# Varying a minibinder against the NMDAR2C subunit

The target is the N-methyl-D-aspartate receptor NMDAR2C subunit from Verrucomicrobiae, or possibly one domain of it.

Target sequence: MIARPDTILSNYMQKRLISWCQEQGAGIGAAASLADELFERHEEPHRFYHHLGHIASSLAELDLHARNHALLEGAIWFHDVIYDPTRNDNETASIRWFLEKTTGWIDRSAGERISRLIQATDFRQAPEDSPEAALMVDIDLAILSAGAEEYEAYARAIRLEYRHVADEAFREGRAKVMAHFLSGPIYRTIGFLPREERARQNITHELARLANR

Starting minibinder: MSMIVRLLTISIFDEIKEMGLSPEENKEKLEEAFEEAYEYDKEQGGTSTKEEFREEFEEFLKMYLEEVEKEKQ

This is the structural model for those sequences.
């Protein structure tokens, strides 16, 4: 008898993260401790979108587009490890957490490159111009080209994460972010280019809903 | 097949591999796995027909087995 799907997935992800840590130089104790803490953080009750499901989807996208890419996998695991919707420095905080927890075993070059990939997911800053950063950002934005039902669920989850923000302010801020994505190409890598039109349709539909109250 | 279900499918393949079953037993478990993954995909809002889902599931199994063989080397 196969265990429940949620349990199977969670166990797989935990084993995968532990293996990644060991491949990067961690001993089994450090790897297990990091995995427990990372999973605990992604289970925080204020996370309606930015939880382990987002990480799982991102890992699946990675496996489709760049299987066995250790630096991108690292960036995916850590890029939202600190997530507080009331802050504007979550990416910097996540990088600090990552470097602290990997101190003593990760190669310096790997640590620096993963940190840059995490930083690339901060859309408030100038994008890094590298193939790896472009793919990291495309993976992080993959949800924008989901089917309509999945996109709507994502949009509702984001509203819930920002429930401390009044409706008018949220609608205005969300609309600005979505309009920014429409102002240029959403995706940059060859594997994601076919998904551009679906993403633009989803964003346009959300903008219409935001305008209609 | 949704992205979460794609990862779930790989997870199931790992679990079956760890069971160390005979080839015939593996076939039976994989069919159970297919049915459960398909139902989970529907619950996640998947719109694939069962036939479309089976094609993708089989492609994933092929890719998984190639990766397992590569790791033995």
């Amino acid at each position: 008898m196969i265990a429940r799907p949620d349990t199977i997935l969670s166990n797989y992800m935990q084993k995968r993260l532990i293996s990644w840590c060991q491949e990067q130089g961690a001993g089994i104790g450090a790897a297990a401790s990091l995995a427990d803490e990372l999973f605990e953080r992604h289970e925080e009750p204020h996370r309606f979108y930015h939880h382990l499901g987002h990480i799982a989807s991102s890992l699946a996208e990675l496996d489709l587009h760049a299987r066995n890419h250790a630096l991108l996998e690292g960036a995916i695991w850590f890029h939202d490890v600190i997530y507080d919707p009331t802050r504007n420095d979550n990416e910097t905080a996540s990088i600090r957490w990552f470097l602290e927890k990997t101190t003593g075993w990760i190669d310096r070059s790997a640590g620096e490159r993963i940190s840059r990939l995490i930083q690339a997911t901060d859309f408030r800053q100038a994008p890094e111009d590298s193939p790896e950063a472009a793919l990291m950002v495309d993976i992080d934005l993959a949800i924008l080209s989901a089917g309509a039902e999945e996109y709507e669920a994502y949009a509702r989850a984001i509203r819930l994460e920002y429930r401390h923000v009044a409706d008018e302010a949220f609608r205005e801020g969300r609309a600005k972010v979505m309009a920014h994505f429409l102002s240029g190409p959403i995706y940059r890598t060859i594997g994601f280019l076919p998904r551009e039109e679906r993403a633009r349709q989803n964003i346009t539909h959300e903008l219409a809903r935001l305008a209609n109250r | 097949m949704s992205m979460i279900v794609r990862l779930l499918t790989i997870s199931i393949f790992d679990e079956i591999k760890e069971m160390g079953l005979s080839p015939e037993e593996n076939k039976e478990k994989l069919e159970e796995a297919f049915e459960e993954a398909y139902e989970y995909d529907k619950e996640q809002g998947g719109t694939s027909t069962k036939e479309e889902f089976r094609e993708e599931f089989e492609e994933f199994l092929k890719m998984y087995l190639e990766e397992v063989e590569k790791e033995k080397q």

Every structure and binding outcome here comes from a prediction, and none is measured.

## The first helix and its flanks

The first design replaces E with Q at position 67, in the binder's third helix, where the glutamate only grazes target R67. The replacement is predicted to be harmless, with no real gain. Q67 rests against target R67 and binder E71 forms a salt bridge to that arginine, but the starting sequence remains the working design.

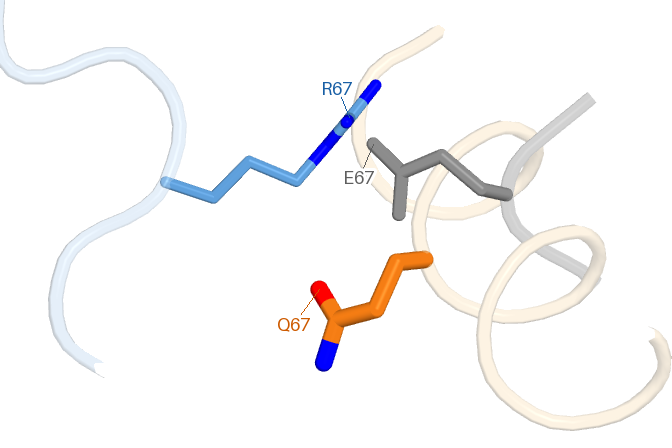
E to Q at position 67 beside target R67, with the old binder laid onto the new pose (old side chain gray, new orange, target blue). In every panel, a dashed line is a polar contact in that particular model; a bond that most other predictions lack is treated as absent in the text.

In the first helix, binder M3 lies against target S57, A60 and E61. With M to I at position 3, predicted affinity decreases sharply. No reliable pose emerges, perhaps because a short, branched side chain cannot span the surface that flexible methionine covers.

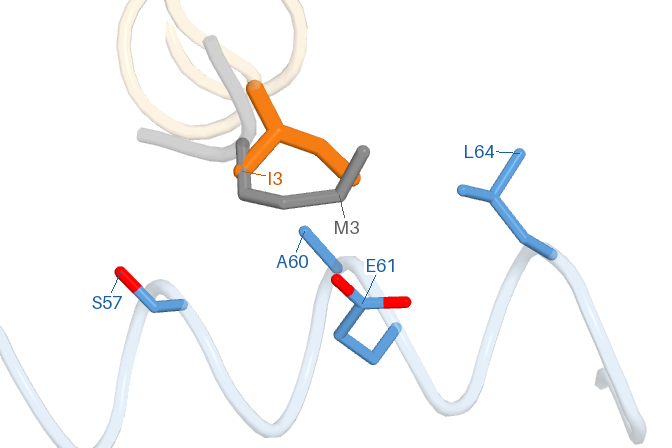
M to I at position 3, with target S57, A60, E61 and L64.

E to K at position 36 reverses a charge in the second helix, where the glutamate brushes target I2. The predicted effect is negative. The binder's placement becomes uncertain, which so faint a contact does not explain.

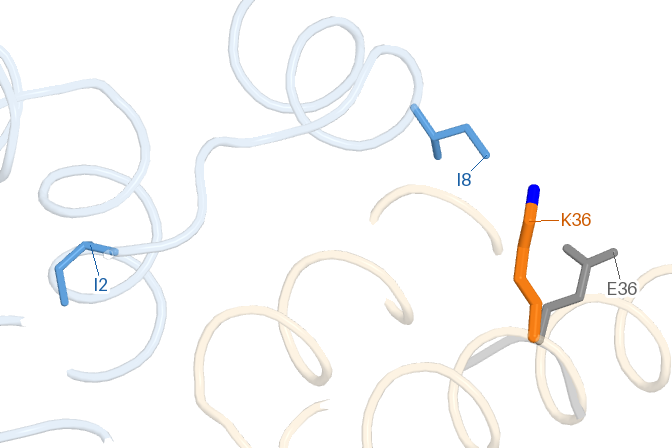
E to K at position 36, with target I2 and I8.

The next design pairs I to M at position 4 with K to H at position 29. Binder I4 sits on target G53, while K29 skims target M1 and I2. This is expected to be a much weaker binder. It has no dependable pose, and neither replacement can be singled out.

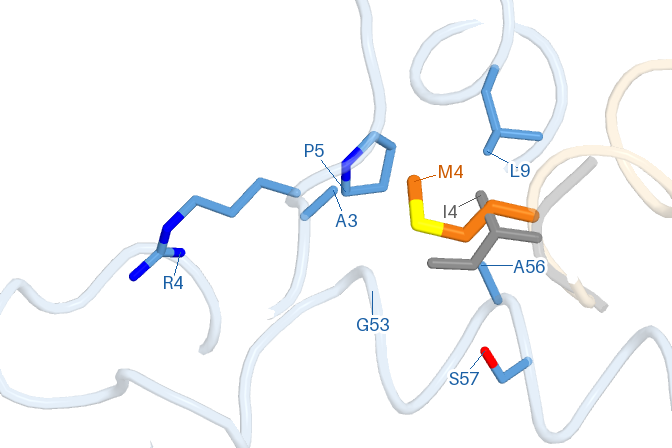
I to M at position 4, with target residues including A3, L9 and G53.

I to R at position 4 changes only the residue on target G53. Predicted affinity decreases, and the pose is unresolved. Glycine leaves the target's backbone exposed, a surface that may suit a compact, nonpolar partner better than a long, charged one.

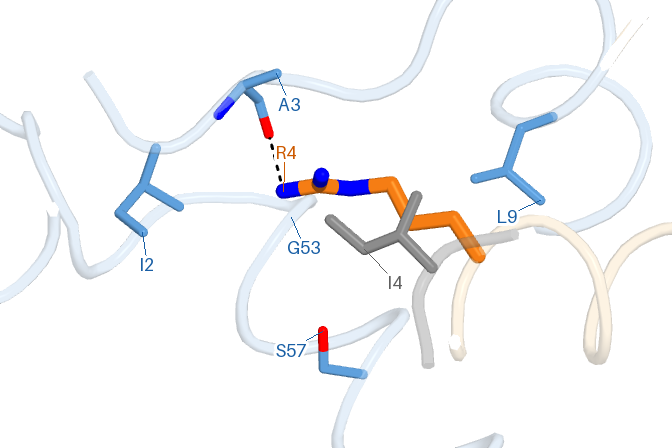
I to R at position 4, with target I2, A3, L9, G53 and S57.

In the third helix, E to D at position 67 comes with K to R at position 70. Binder E67 lightly touches target R67, and K70 has no lasting partner. The pair is predicted to be harmful and yields no trustworthy complex. Both charges are preserved, so side-chain shape or aspartate's poorer fit to helices may be responsible.

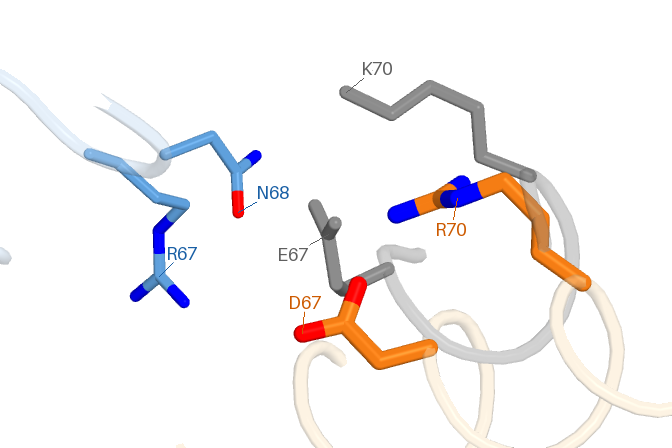
E to D at position 67 and K to R at position 70, with target R67 and N68.

Binder A33, in the second helix, just reaches target I2. A to R at position 33 is expected to give a weaker binder. The model finds no firm placement, possibly because arginine lacks room where alanine fits.

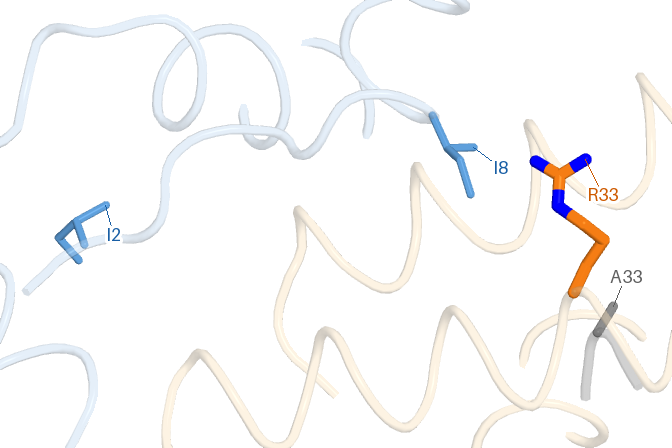
A to R at position 33, with target I2 and I8.

E to K at position 15 alters a first-helix residue in marginal contact with target I2 and I8. The predicted effect is strongly negative, and no clear binding mode remains. Those slight contacts do not account for the loss, though the acidic charge may help the binder's own fold.

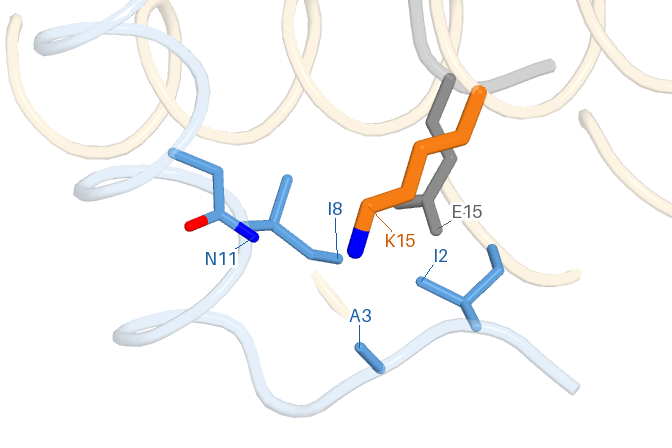
E to K at position 15, laid onto the earlier pose, with target I2, A3, I8 and N11.

Binder L7 nestles among target L9, Y12, M13, A56 and L59. Changing L to I at position 7 is predicted to be very harmful, leaving no credible pose. The two residues are equally large, so this hydrophobic pocket probably selects for shape: isoleucine branches closer to the backbone.

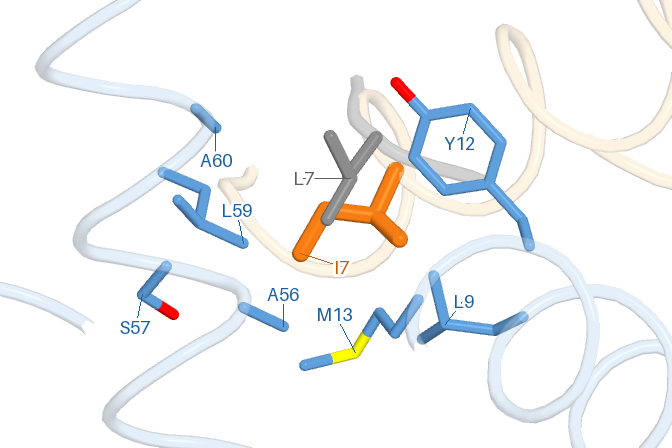
L to I at position 7, laid onto the earlier pose, with target residues including L9, Y12, M13, A56 and L59.

E to R at position 15 revisits the glutamate beside target I2 and I8. Predicted affinity decreases, though less severely than with lysine, and the docking is again uncertain. Both basic residues fare poorly, which suggests that reversing this charge is the problem.

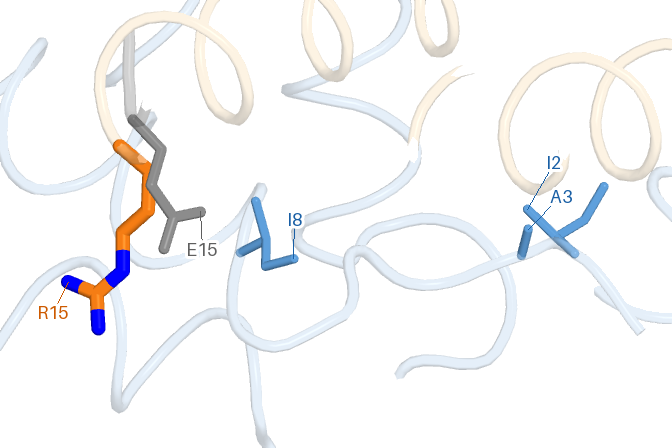
E to R at position 15, with target I2, A3 and I8.

## The third helix and the surface around target L64

F to I at position 60 changes a third-helix residue that has no consistent contact with the target. Predicted affinity increases greatly, and this becomes the working design. I60 makes no lasting contact either, but binder M3 and R6 now both lean on target L64. The effect seems indirect: a smaller side chain may let the binder's helices settle differently against the target.

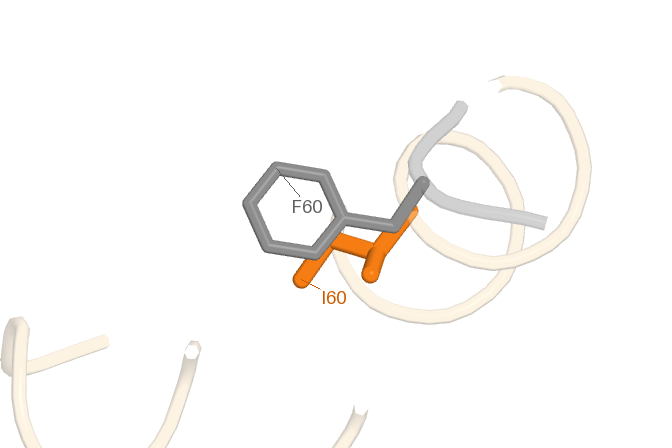
F to I at position 60, with no target residue near enough to draw.

R to K at position 6 swaps the arginine now resting on target L64. The design is expected to be a far weaker binder. K6 only grazes target A60, and the pose shifts. Binder I4 gains target L9 and I10 gains target A60 and D63, but M3 loses target L64 and L8 loses target P5 and I8. Arginine's reach and broad tip may therefore supply something that charge alone does not.

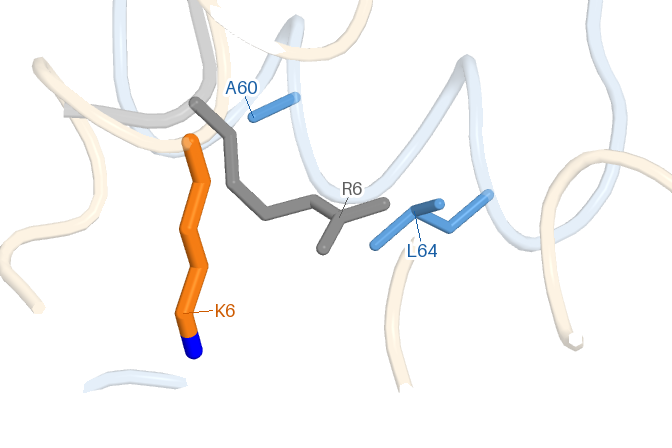
R to K at position 6, with target A60 and L64.

## The target's N-terminal stretch and the binder's first helix

S to N at position 11 is combined with Y to I at position 40. Binder S11 fits against target I8 and Y12, while Y40 lies on target P5 and hydrogen-bonds to D6. Together they are predicted to be highly harmful, with no convincing pose. Asparagine may crowd a tight spot, and isoleucine cannot make tyrosine's hydrogen bond, but the two effects are not separated.

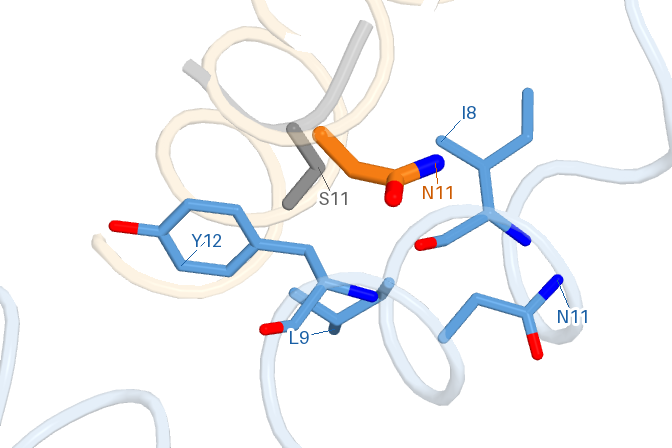
S to N at position 11, laid onto the earlier pose, with target I8, L9, N11 and Y12.

Binder I12 contacts target I8. With I to Y at position 12, the predicted effect is positive, and the tyrosine joins I60 in the working design. It keeps target I8, reaches target I2 and hydrogen-bonds to the backbone of target A3. Binder E32 also meets target I2, while L8 loses target I8. A long ring with a polar tip plausibly suits this mix of nonpolar side chains and exposed backbone.

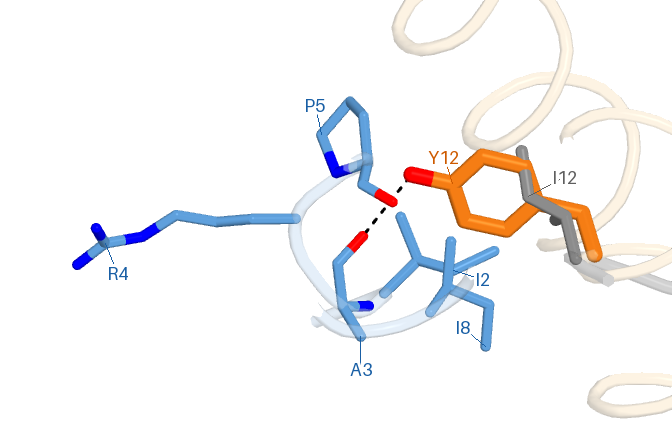
I to Y at position 12, with target I2, A3, R4, P5 and I8.

Next, M to E at position 3 accompanies E to D at position 18. Binder M3 covers target S57, A60, E61 and L64, and E18 forms a salt bridge with target K15. Predicted affinity decreases steeply. E3 retains only target A60 and L64, and D18 loses the bridge. Binder I4 moves from target G53 to A56 and L8 gains target L9, while R6 loses target L64 and L7 loses target M13. An acid near target E61, the shorter reach of aspartate, or both could be the cause.

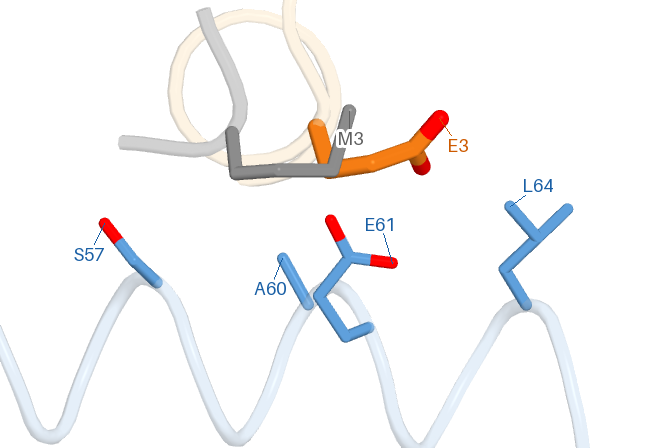
M to E at position 3, with target S57, A60, E61 and L64.

Another design makes neighbouring replacements, S to W at position 11 and Y to V at position 12. The serine touches target I8 and Y12, and the binder's tyrosine engages target I2, A3 and I8. The predicted effect is strongly negative, and the binder cannot be placed reliably. Tryptophan may be too bulky, and valine lacks tyrosine's reach and hydroxyl, so either could contribute.

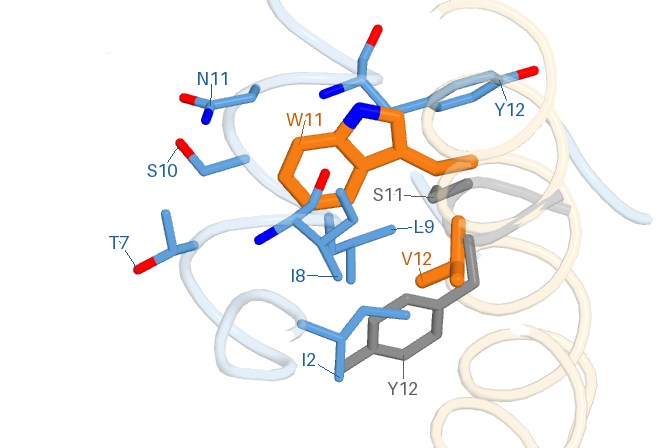
S to W at position 11 and Y to V at position 12, laid onto the earlier pose, with target residues including I2, I8 and Y12.

## The two ends of the binder

S to L at position 2 comes together with E to Q at position 67. Binder S2 skims target E150, while E67 by now presses on target R67 and forms a salt bridge with it. The pair is predicted to be helpful, and both enter the working design.

L2 lies against target E150. Q67 contacts target L64, H65 and R67 and hydrogen-bonds to the R67 backbone. The pose shifts, so that binder M3 leaves target A60, E61 and L64 for A142 and I143 and makes a backbone hydrogen bond to target E150. This new seating may explain the gain. Glutamine alone makes no predicted difference in the starting sequence, but the background has changed, so neither replacement earns sole credit.

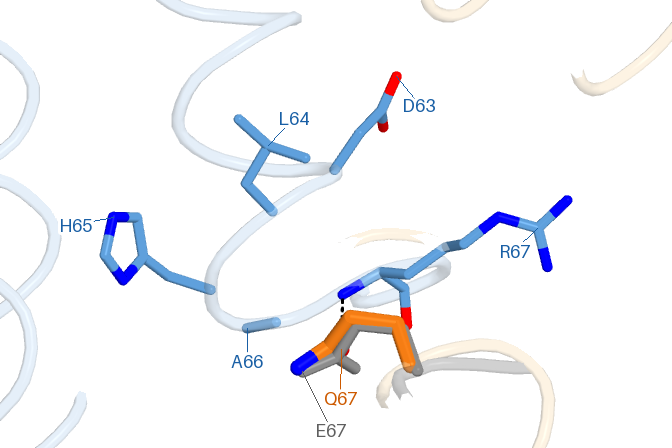
E to Q at position 67, with the old binder laid onto the new pose beside target D63 through R67.

## What this target wants from a binder

The best design overall is: MLMIVRLLTISYFDEIKEMGLSPEENKEKLEEAFEEAYEYDKEQGGTSTKEEFREEFEEILKMYLEQVEKEKQ

It carries L2, Y12, I60 and Q67 as its replacements. Its interface is confidently modelled, and it is expected to be a much stronger binder than the start.

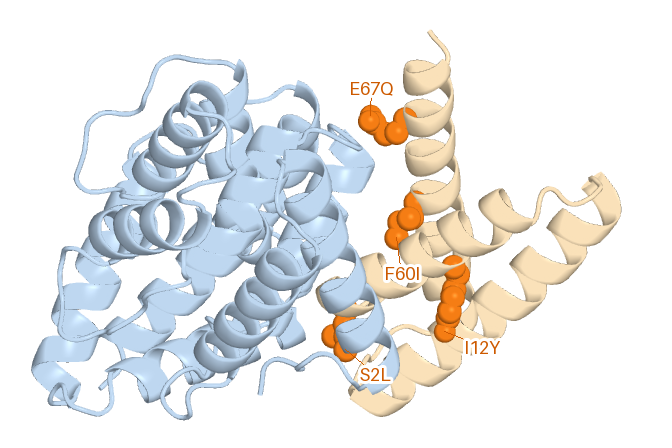
The whole final complex, with the target pale blue, the binder pale orange and side chains that differ from the start as orange spheres.

The predictions favor a first helix built around leucine at position 7, seated among target L9, Y12, M13, A56, L59 and A60. Around it they favor flexible methionine at 3, nonpolar isoleucine at 4, and arginine at 6, which ends up in a salt bridge with target E61 despite lying near target R195. Binder I10 covers target A60, D63 and L64. A small S11 against target Y12 and a Y40 hydrogen-bonded to target D6 also look worth keeping, though they are varied only in paired replacements.

In the third helix, the predictions favor isoleucine over phenylalanine at 60, which in the final pose joins binder M63 on target L64. Target R67 is met by acidic D14 and E71 and by neutral Q67, the last favored in combination with L2. Tyrosine at binder position 12 is predicted to help when introduced, although it is not among the final pose's steady contacts.

The predictions disfavor basic residues at 4, 15, 33 and 36, even where the original side chain hardly meets the target. They also warn against seemingly conservative swaps: isoleucine at 3 or 7 and lysine at 6 each keep the general chemistry yet carry a large predicted cost.